# Shaping a nanobody against PTS family cellobiose porter component IIA

The target is PTS family cellobiose porter component IIA, from the Terrabacteria group.

Target sequence: MDGLELVAFQIISSVGTARSCYIEAIQEAKNGNFDTAHSLIKEGEENYVTGHHAHAELIQKEANEENIPFSLILMHAEDQLMSAEAFKIIAEEFIEIHQQLQQ

Starting nanobody, numbered sequentially along the chain: QWQLVESGGGLVQAGGSLRLSCTASGFIFSRITLGWYRQTAGNEREWVAFINGESFTLYADSVKGRFTISRDNAKNTVYLQMNSLKPEDTAVYYCATMPLTPSRKDSWGQGTPVTVSS

A model of the two together, with the target as the first chain:
């Protein structure tokens, strides 16, 4: 197995963890557990940054004319990066909404 | 802190099977990526198989079709079912987190030795 499948798997796994943290943060906010919700946002950010850095390394390799073959798993890594970024924004908004509802 | 405990290693004849278990303790088992590495004498540890929190799996070419990784989130346990074992599968097998998981330090269990005799 070449190293690109492993890198793509690592991206998918890290950003998938990030998205799960963001979704759980929304649930904690619904229950009024705002400190926990904010901690989950931070945990999600840590996982996202790791996946984003691994992805950026692949982009840099392609820009340096290294052969990066197209594959479905790399495309899926792209989908997961975008999804995790969107869920962070959504989670932050829902935390704010729930804080206001409890005022 | 995460703690990882491996079990299930032993001596087996070539062609036989073993099932390794790795029990993890920690707050968020369902979100971590766990895998198996193995190390033969005088060599670096090499990855064998990974499973992420959504049960997506990846296998090294040398074990595809023979080994199956799975997880049971209710038991905080990852399994490695090793079938059609060969003498070259002889190694100490370690359970560990994947290095690209930034919210967790890499942590290794103590290892469980597997010996496959010809």
């Amino acid at each position: 197995m070449d190293g690109l499948e492993l890198v793509a798997f690592q991206i998918i796994s890290s950003v998938g963890t990030a998205r799960s943290c963001y979704i759980e943060a929304i649930q904690e906010a619904k229950n009024g557990n705002f400190d926990t919700a904010h901690s989950l946002i931070k945990e999600g950010e840590e996982n996202y940054v790791t996946g984003h850095h691994a992805h950026a390394e692949l982009i840099q390799k392609e820009a340096n004319e290294e052969n990066i073959p197209f594959s479905l798993i790399l495309m899926h890594a792209e989908d997961q990066l975008m999804s995790a970024e969107a869920f962070k924004i959504i989670a932050e908004e829902f935390i704010e909404i729930h804080q206001q509802l409890q005022q | 802190q995460w703690q990882l405990v491996e079990s299930g290693g032993g001596l087996v004849q070539a062609g036989g099977s073993l099932r390794l278990s790795c029990t993890a303790s920690g707050f968020i088992f369902s979100r971590i990526t766990l895998g198996w590495y193995r190390q033969t004498a005088g060599n670096e540890r090499e990855w064998v198989a990974f499973i992420n929190g959504e049960s997506f799996t990846l296998y090294a070419d040398s074990v595809k079709g023979r080994f199956t990784i799975s997880r049971d989130n209710a038991k905080n346990t990852v399994y490695l079912q090793m079938n059609s074992l060969k003498p070259e599968d002889t190694a100490v097998y370690y359970c560990a987190t994947m290095p690209l998981t930034p919210s967790r330090k890499d942590s290794w269990g103590q290892g469980t030795p597997v010996t496959v005799s010809s």

Every structure and binding effect described here is a computed prediction, not a measurement.

## The binder's CDR3 loop and CDR2 strand

How would you characterise the impact on the bound state of giving the binder valine in place of Leu100, leucine in place of Pro102 and lysine in place of Ser103?

Prediction: The bound state is essentially unaltered. Leu100 rests against the target's Gln10 and Thr50 and makes a backbone hydrogen bond to its Ser14, whereas the shorter valine only grazes Ser14. Leu102 loses proline's contacts with target Glu46 and Asn47, and neither residue at 103 engages the target. Binder Asn52 gains a contact with target Phe9, but it is unclear why the losses cost so little. The starting sequence remains the working design.

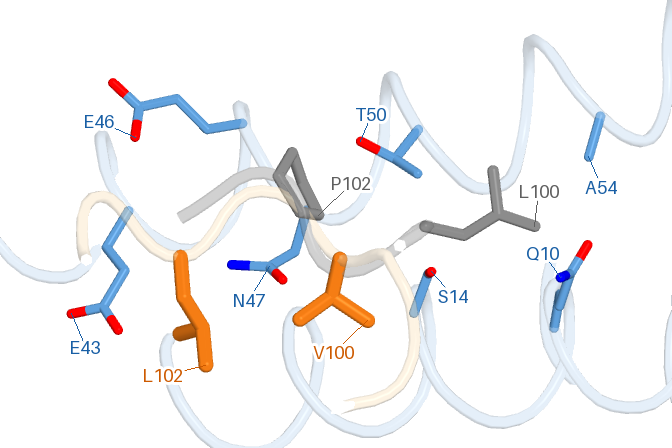
Valine in place of Leu100 and leucine in place of Pro102 near target Gln10, Ser14, Glu46 and Thr50, with old side chains gray, new ones orange and target residues blue. In every panel, a dashed line is a polar contact in that particular model; the text counts only contacts that most of the models share.

Might a mutant with valine in place of Thr57 and phenylalanine in place of Leu58 be expected to bind the target more poorly?

Prediction: Yes, far poorer binding is expected. Leu58 fits against the target's Glu5, Leu6 and Phe9, while Thr57 only brushes Phe9. The mutant cannot be placed reliably on the target. A rigid ring may not fit where leucine does, although this pair alone cannot show which mutation is responsible.

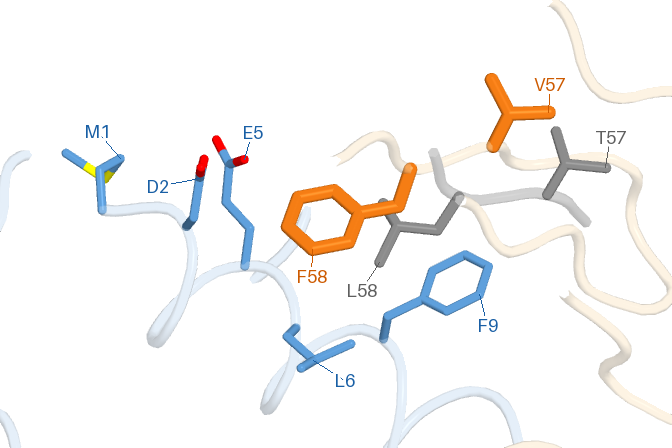
Valine in place of Thr57 and phenylalanine in place of Leu58, with target Glu5, Leu6 and Phe9.

What would you expect tryptophan in place of Leu58 to do to the strength of binding, if anything?

Prediction: Probably weaken it greatly. Again no dependable bound arrangement emerges, and here position 58 is the only change. Tryptophan is hydrophobic like leucine but much larger, which suggests that the helix surface at target Glu5, Leu6 and Phe9 selects for size and shape.

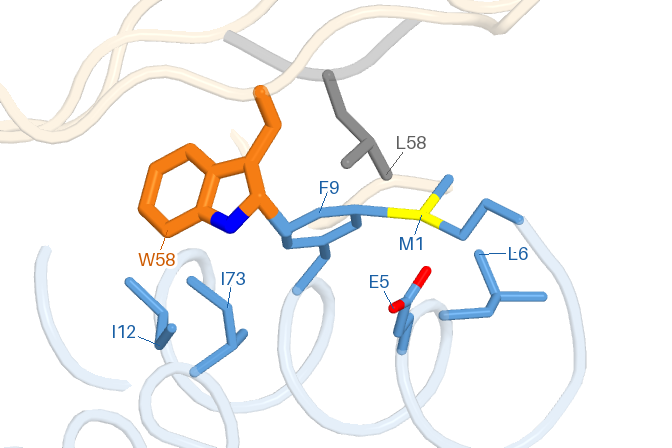
Tryptophan in place of Leu58, with target Glu5, Leu6, Phe9 and Ile73.

Is binding to the target lower or higher with serine in place of Thr57 and tyrosine in place of Arg104?

Prediction: Higher. Serine skims target Phe9 just as threonine does, and neither arginine nor tyrosine at 104 holds a lasting contact with the target, so the contacts do not explain the gain. Both mutations pass into the working design.

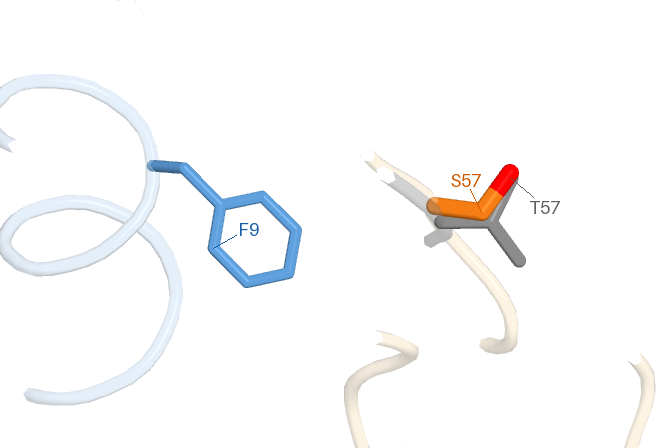
Serine in place of Thr57, beside target Phe9.

How is the bound state affected by putting threonine back in place of Ser57?

Prediction: It is about as stable as before. Either small hydroxyl side chain lies at the edge of target Phe9. Because this reversal makes little difference, the preceding gain probably comes from position 104. The working design keeps Ser57.

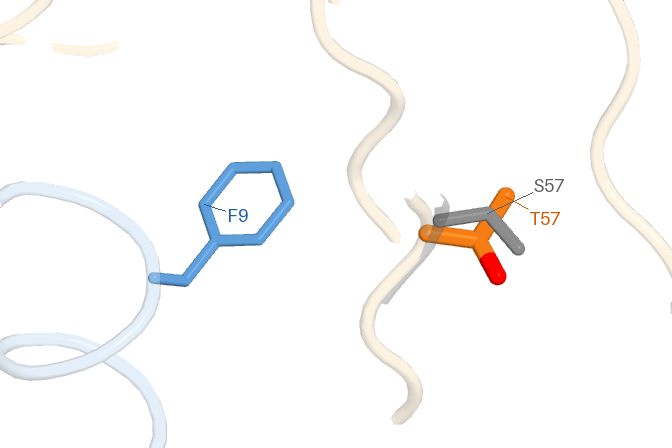
Threonine in place of Ser57, beside target Phe9.

Might the mutant with glutamate in place of Lys105 bind more poorly?

Prediction: No; binding should be similar. Neither side chain settles against the target, which may be why even a charge reversal is tolerated. Lys105 stays.

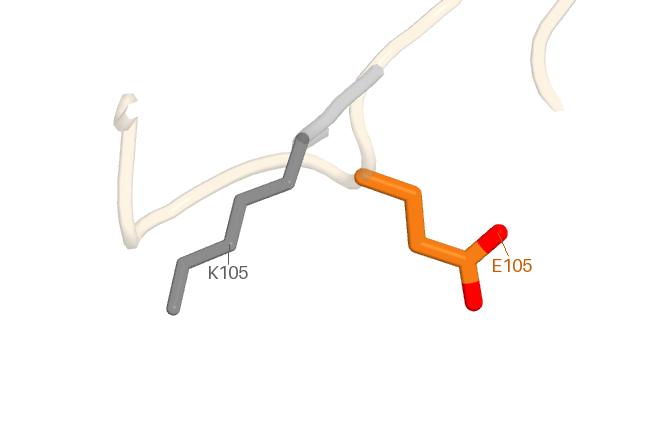
Glutamate in place of Lys105, with no target residue near enough to be drawn.

## Around the target's Phe9 and Glu46

What, if anything, would tryptophan in place of the binder's Ile51 do to binding strength?

Prediction: Probably weaken it severely. Ile51 makes only glancing contact with target Phe9, yet the mutant has no convincing docked position. In nanobodies this residue usually points into the fold, so a bulky ring might displace its neighbours Phe50 and Asn52, which do meet the target.

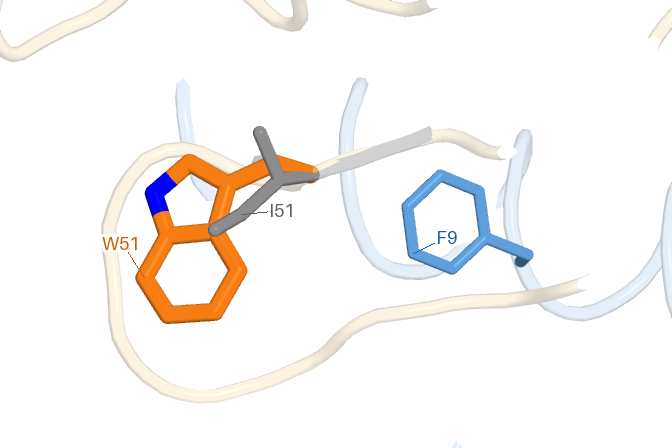
Tryptophan in place of Ile51, overlaid on the earlier design's pose near target Phe9.

Does arginine in place of Pro102 leave binding lower or higher?

Prediction: Neither; essentially the same. Proline lies against target Glu46 and Asn47, while arginine only brushes Glu46 and Thr50, forming no salt bridge despite the nearby acid. Binder Leu100 gains a backbone hydrogen bond to target Thr50, and binder Arg31 loses its packing against target Thr17. These shifts may offset one another, and Pro102 is retained.

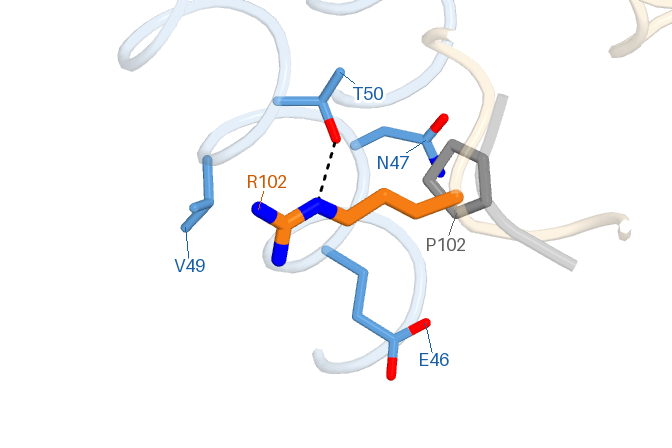
Arginine in place of Pro102, with target Glu46, Asn47, Val49 and Thr50.

How would you describe the effect of leucine in place of Phe50 on the bound state?

Prediction: The bound state is largely unaltered. Phenylalanine spans target Leu6 and Phe9, whereas leucine reaches only Phe9; elsewhere, binder Arg31 adds a contact with target Ser20. Keeping a hydrophobic group against Phe9 appears to be sufficient here. The working design keeps Phe50.

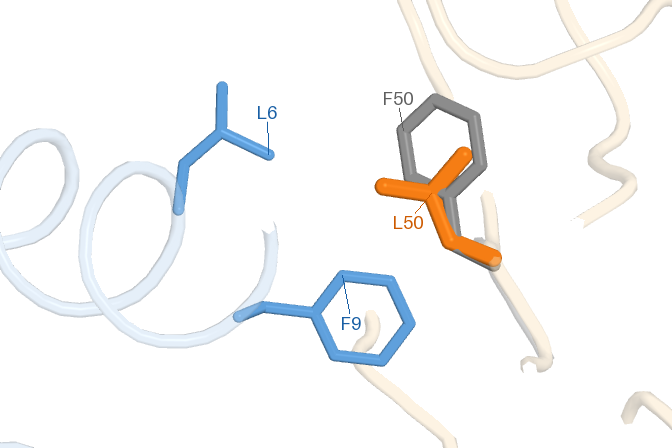
Leucine in place of Phe50, with target Leu6 and Phe9.

## The binder's CDR1 and the start of CDR2

Would you expect poorer binding with lysine in place of Arg31, asparagine in place of Ile51 and tyrosine in place of Leu58?

Prediction: Yes, much poorer. Arg31 forms salt bridges with target Glu24 and Glu43, lies against Thr17 and Cys21, and makes a backbone hydrogen bond to Thr17. Lysine keeps the charge, but the modelled complex is too uncertain to show whether those contacts survive. A polar residue at 51 or another ring at 58 could equally account for the loss.

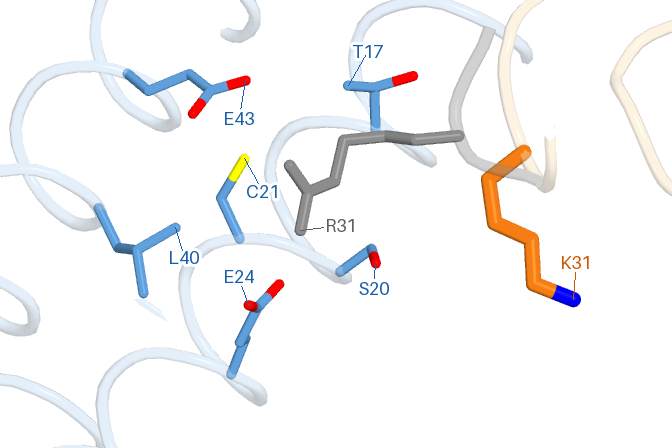
Lysine in place of Arg31, overlaid on the earlier design's pose near target Thr17, Glu24 and Glu43.

What would you expect valine in place of Ile51 and glycine in place of Ser103 to do to binding?

Prediction: Probably nothing. Valine is branched and hydrophobic like isoleucine and keeps the same faint contact with target Phe9, consistent with a position that suits compact aliphatic residues. Glycine gives up serine's marginal contact with target Glu46 at no evident cost. Neither mutation is carried forward.

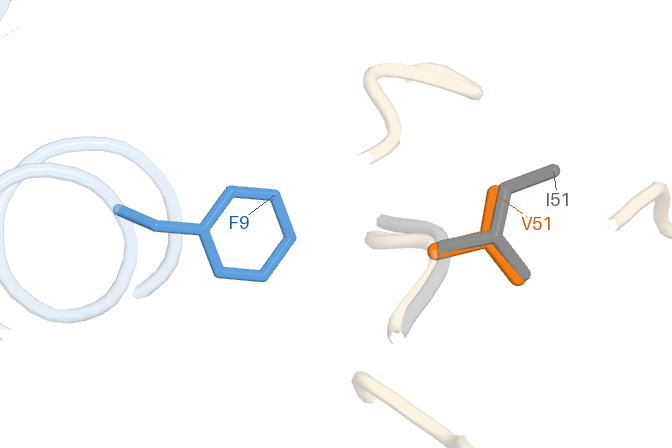
Valine in place of Ile51, beside target Phe9.

Is binding lower or higher with tryptophan in place of Ile51, isoleucine in place of Asn52 and asparagine in place of Leu58?

Prediction: Far lower. No well-defined complex is obtained. In the working design, Asn52 touches target Phe9 and hydrogen-bonds to Ser13, a bond that isoleucine's side chain cannot make. Asparagine at 58 would also offer a polar group to the target's hydrophobic Leu6 and Phe9. Still, tryptophan at 51 is very damaging alone, so the cost of the other two is unknown.

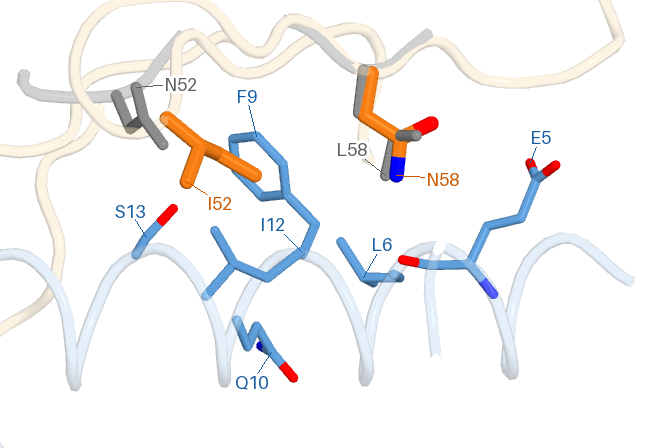
Isoleucine in place of Asn52 and asparagine in place of Leu58, overlaid on the earlier design's pose near target Leu6, Phe9 and Ser13.

How does the bound state respond to tyrosine in place of Arg31, methionine in place of Ile51 and aspartate in place of Pro102?

Prediction: It is strongly destabilised. The mutant finds no clear seat on the target. Tyrosine removes the positive charge facing target Glu24 and Glu43, aspartate brings a negative charge near target Glu46, and methionine changes the shape at 51. Any of these could contribute.

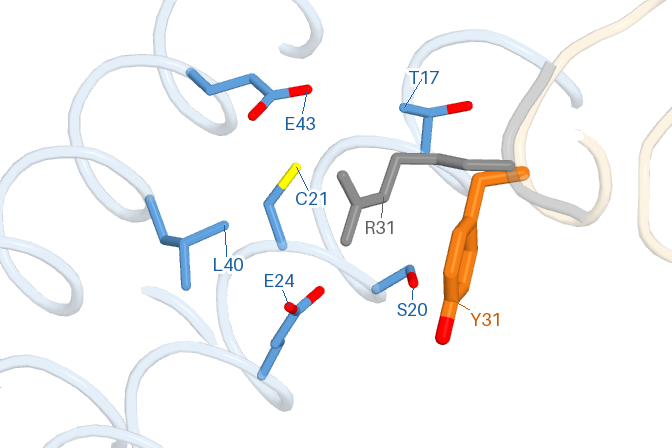
Tyrosine in place of Arg31, overlaid on the earlier design's pose near target Cys21, Glu24 and Glu43.

## The binder's loops along the target's helices

Might glutamine in place of Tyr104 make the nanobody bind more poorly?

Prediction: No; it should bind better. Tyrosine has no persistent partner on the target, while glutamine just reaches Asn47. Elsewhere, binder Arg31, Phe56 and Leu100 gain contacts with target Ser20, His76 and Ser13, respectively. Binder Trp47 loses its packing on target Leu6, as does Pro102 on target Glu46 and Asn47. The benefit may come from a resettling of the interface more than from glutamine's own light contact. Gln104 joins the working design.

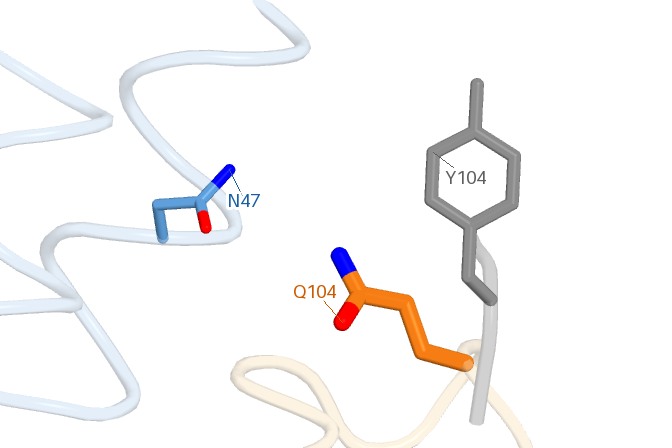
Glutamine in place of Tyr104, beside target Asn47.

What change in binding strength, if any, would you expect from alanine in place of Arg31?

Prediction: Probably a large drop. The backbone hydrogen bond to target Thr17 survives, but the salt bridges to Glu24 and Glu43 disappear, along with packing against Thr17, Ser20 and Cys21. Binder Phe56 also parts from target His76, and binder Leu100 loses a backbone hydrogen bond to target Thr50. A new hydrogen bond from binder Ser103 to target Glu46 does not compensate. This single mutation points to arginine's long, charged side chain as an anchor, and Arg31 stays.

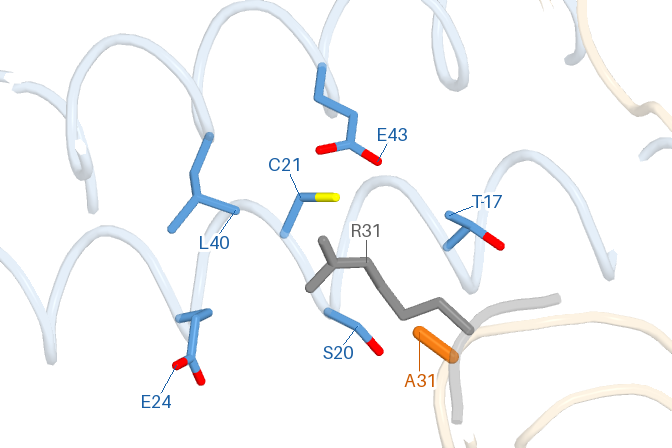
Alanine in place of Arg31, with target Thr17, Ser20, Cys21, Glu24 and Glu43.

With phenylalanine in place of Ile51 and lysine in place of Asn52, is binding lower or higher?

Prediction: Much lower. The mutant's position on the target cannot be established with confidence. Lysine may be too long to reproduce asparagine's hydrogen bond to target Ser13, and phenylalanine may crowd the fold as proposed for tryptophan. The two effects cannot be separated.

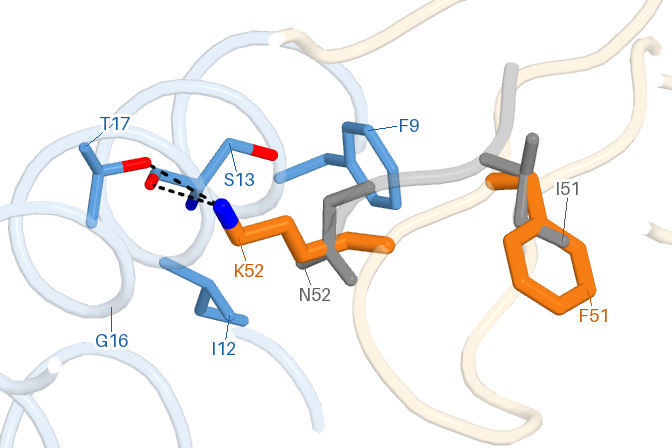
Phenylalanine in place of Ile51 and lysine in place of Asn52, with target Phe9, Ile12 and Ser13.

How would you characterise the bound state with threonine in place of Ser57, phenylalanine in place of Pro102 and threonine in place of Asp106?

Prediction: It is stabilised. Pro102 by now only grazes target Thr50, whereas phenylalanine lies across Val49, Thr50 and His53, a helix surface that can accommodate a flat, nonpolar ring. Position 57 still skims target Phe9, and 106 stays out of regular contact. Binder Leu100 gains a backbone hydrogen bond to target Ser14, while binder Arg31 loses its contact with target Ser20. The ring is a plausible source of the gain, but no mutant tests it alone. All three mutations enter the working design.

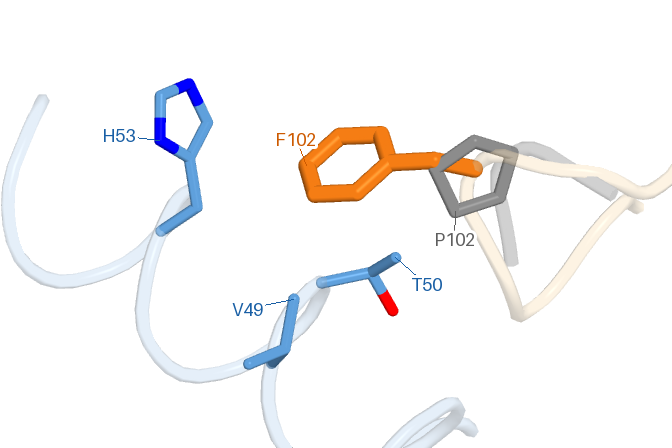
Phenylalanine in place of Pro102, with target Val49, Thr50 and His53.

Should a mutant with tyrosine in place of Phe50 and methionine in place of Glu54 be expected to bind more poorly?

Prediction: No; binding should be much the same. Tyrosine covers target Leu6 and Phe9 as phenylalanine does. Methionine trades a salt bridge with target Arg19 for packing against Gly16, where the lack of a side chain leaves room. Binder Arg31 and Asn52 gain packing on target Glu43 and Phe9, respectively, and binder Leu100 loses it on target Ser14. A close approach of like charges, binder Asp61 and target Glu5, also disappears. The changes seem to balance, and the working design is unchanged.

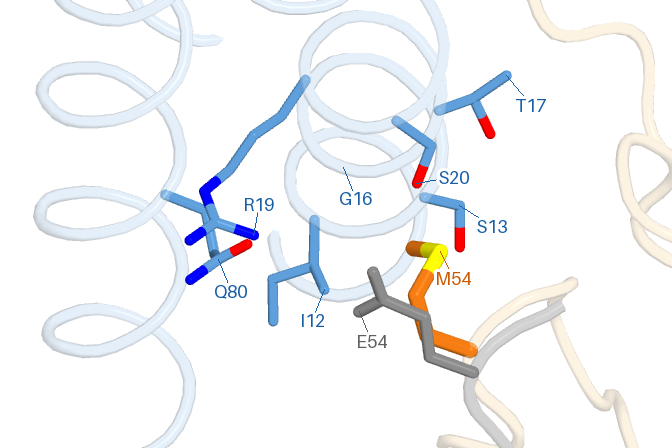
Methionine in place of Glu54, with target Gly16, Arg19 and Gln80.

## The whole interface

The best design in the series has phenylalanine in place of Pro102, glutamine in place of Arg104 and threonine in place of Asp106, with position 57 back at its starting threonine. It is predicted to bind far better than the starting nanobody, and its interface is modelled with moderate confidence.

Final sequence: QWQLVESGGGLVQAGGSLRLSCTASGFIFSRITLGWYRQTAGNEREWVAFINGESFTLYADSVKGRFTISRDNAKNTVYLQMNSLKPEDTAVYYCATMPLTFSQKTSWGQGTPVTVSS

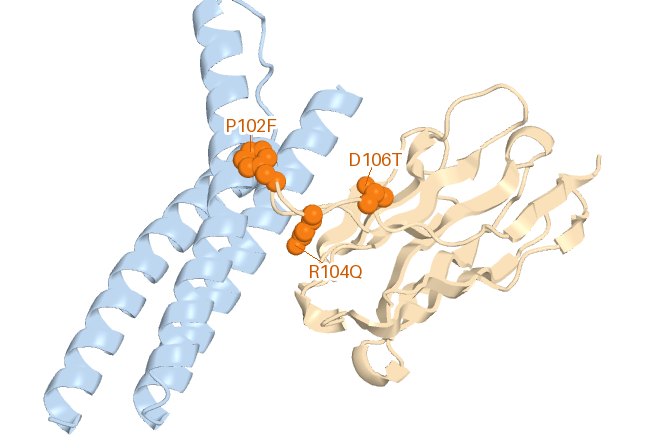
The whole final complex, with the target pale blue, the binder pale orange and side chains that differ from the start as orange spheres.

The predictions favor a binder that covers the target's Leu6 and Phe9 with hydrophobic side chains. Binder Leu58 and Phe50 touch both, with Thr33, Trp47, Phe56 and Met98 completing the patch. Leucine is the preferred residue among those tried at 58, while position 50 also accepts leucine or tyrosine.

They also favor arginine at binder position 31, bridging target Glu24 and Glu43. Binder Asn52 is worth keeping for its hydrogen bond to target Ser13, although it is never changed alone, whereas the salt bridge from binder Glu54 looks replaceable. In CDR3, the favored combination has glutamine at 104 and phenylalanine at 102, the ring resting on target Val49, Thr50 and His53.

The predictions argue most directly against cutting the binder's Arg31 back to alanine or placing tryptophan at 51 or 58. Other aromatic or polar residues at 51 and 58 appear only in combinations predicted to bind far worse, so the cautious choice is isoleucine or valine at 51 and leucine at 58.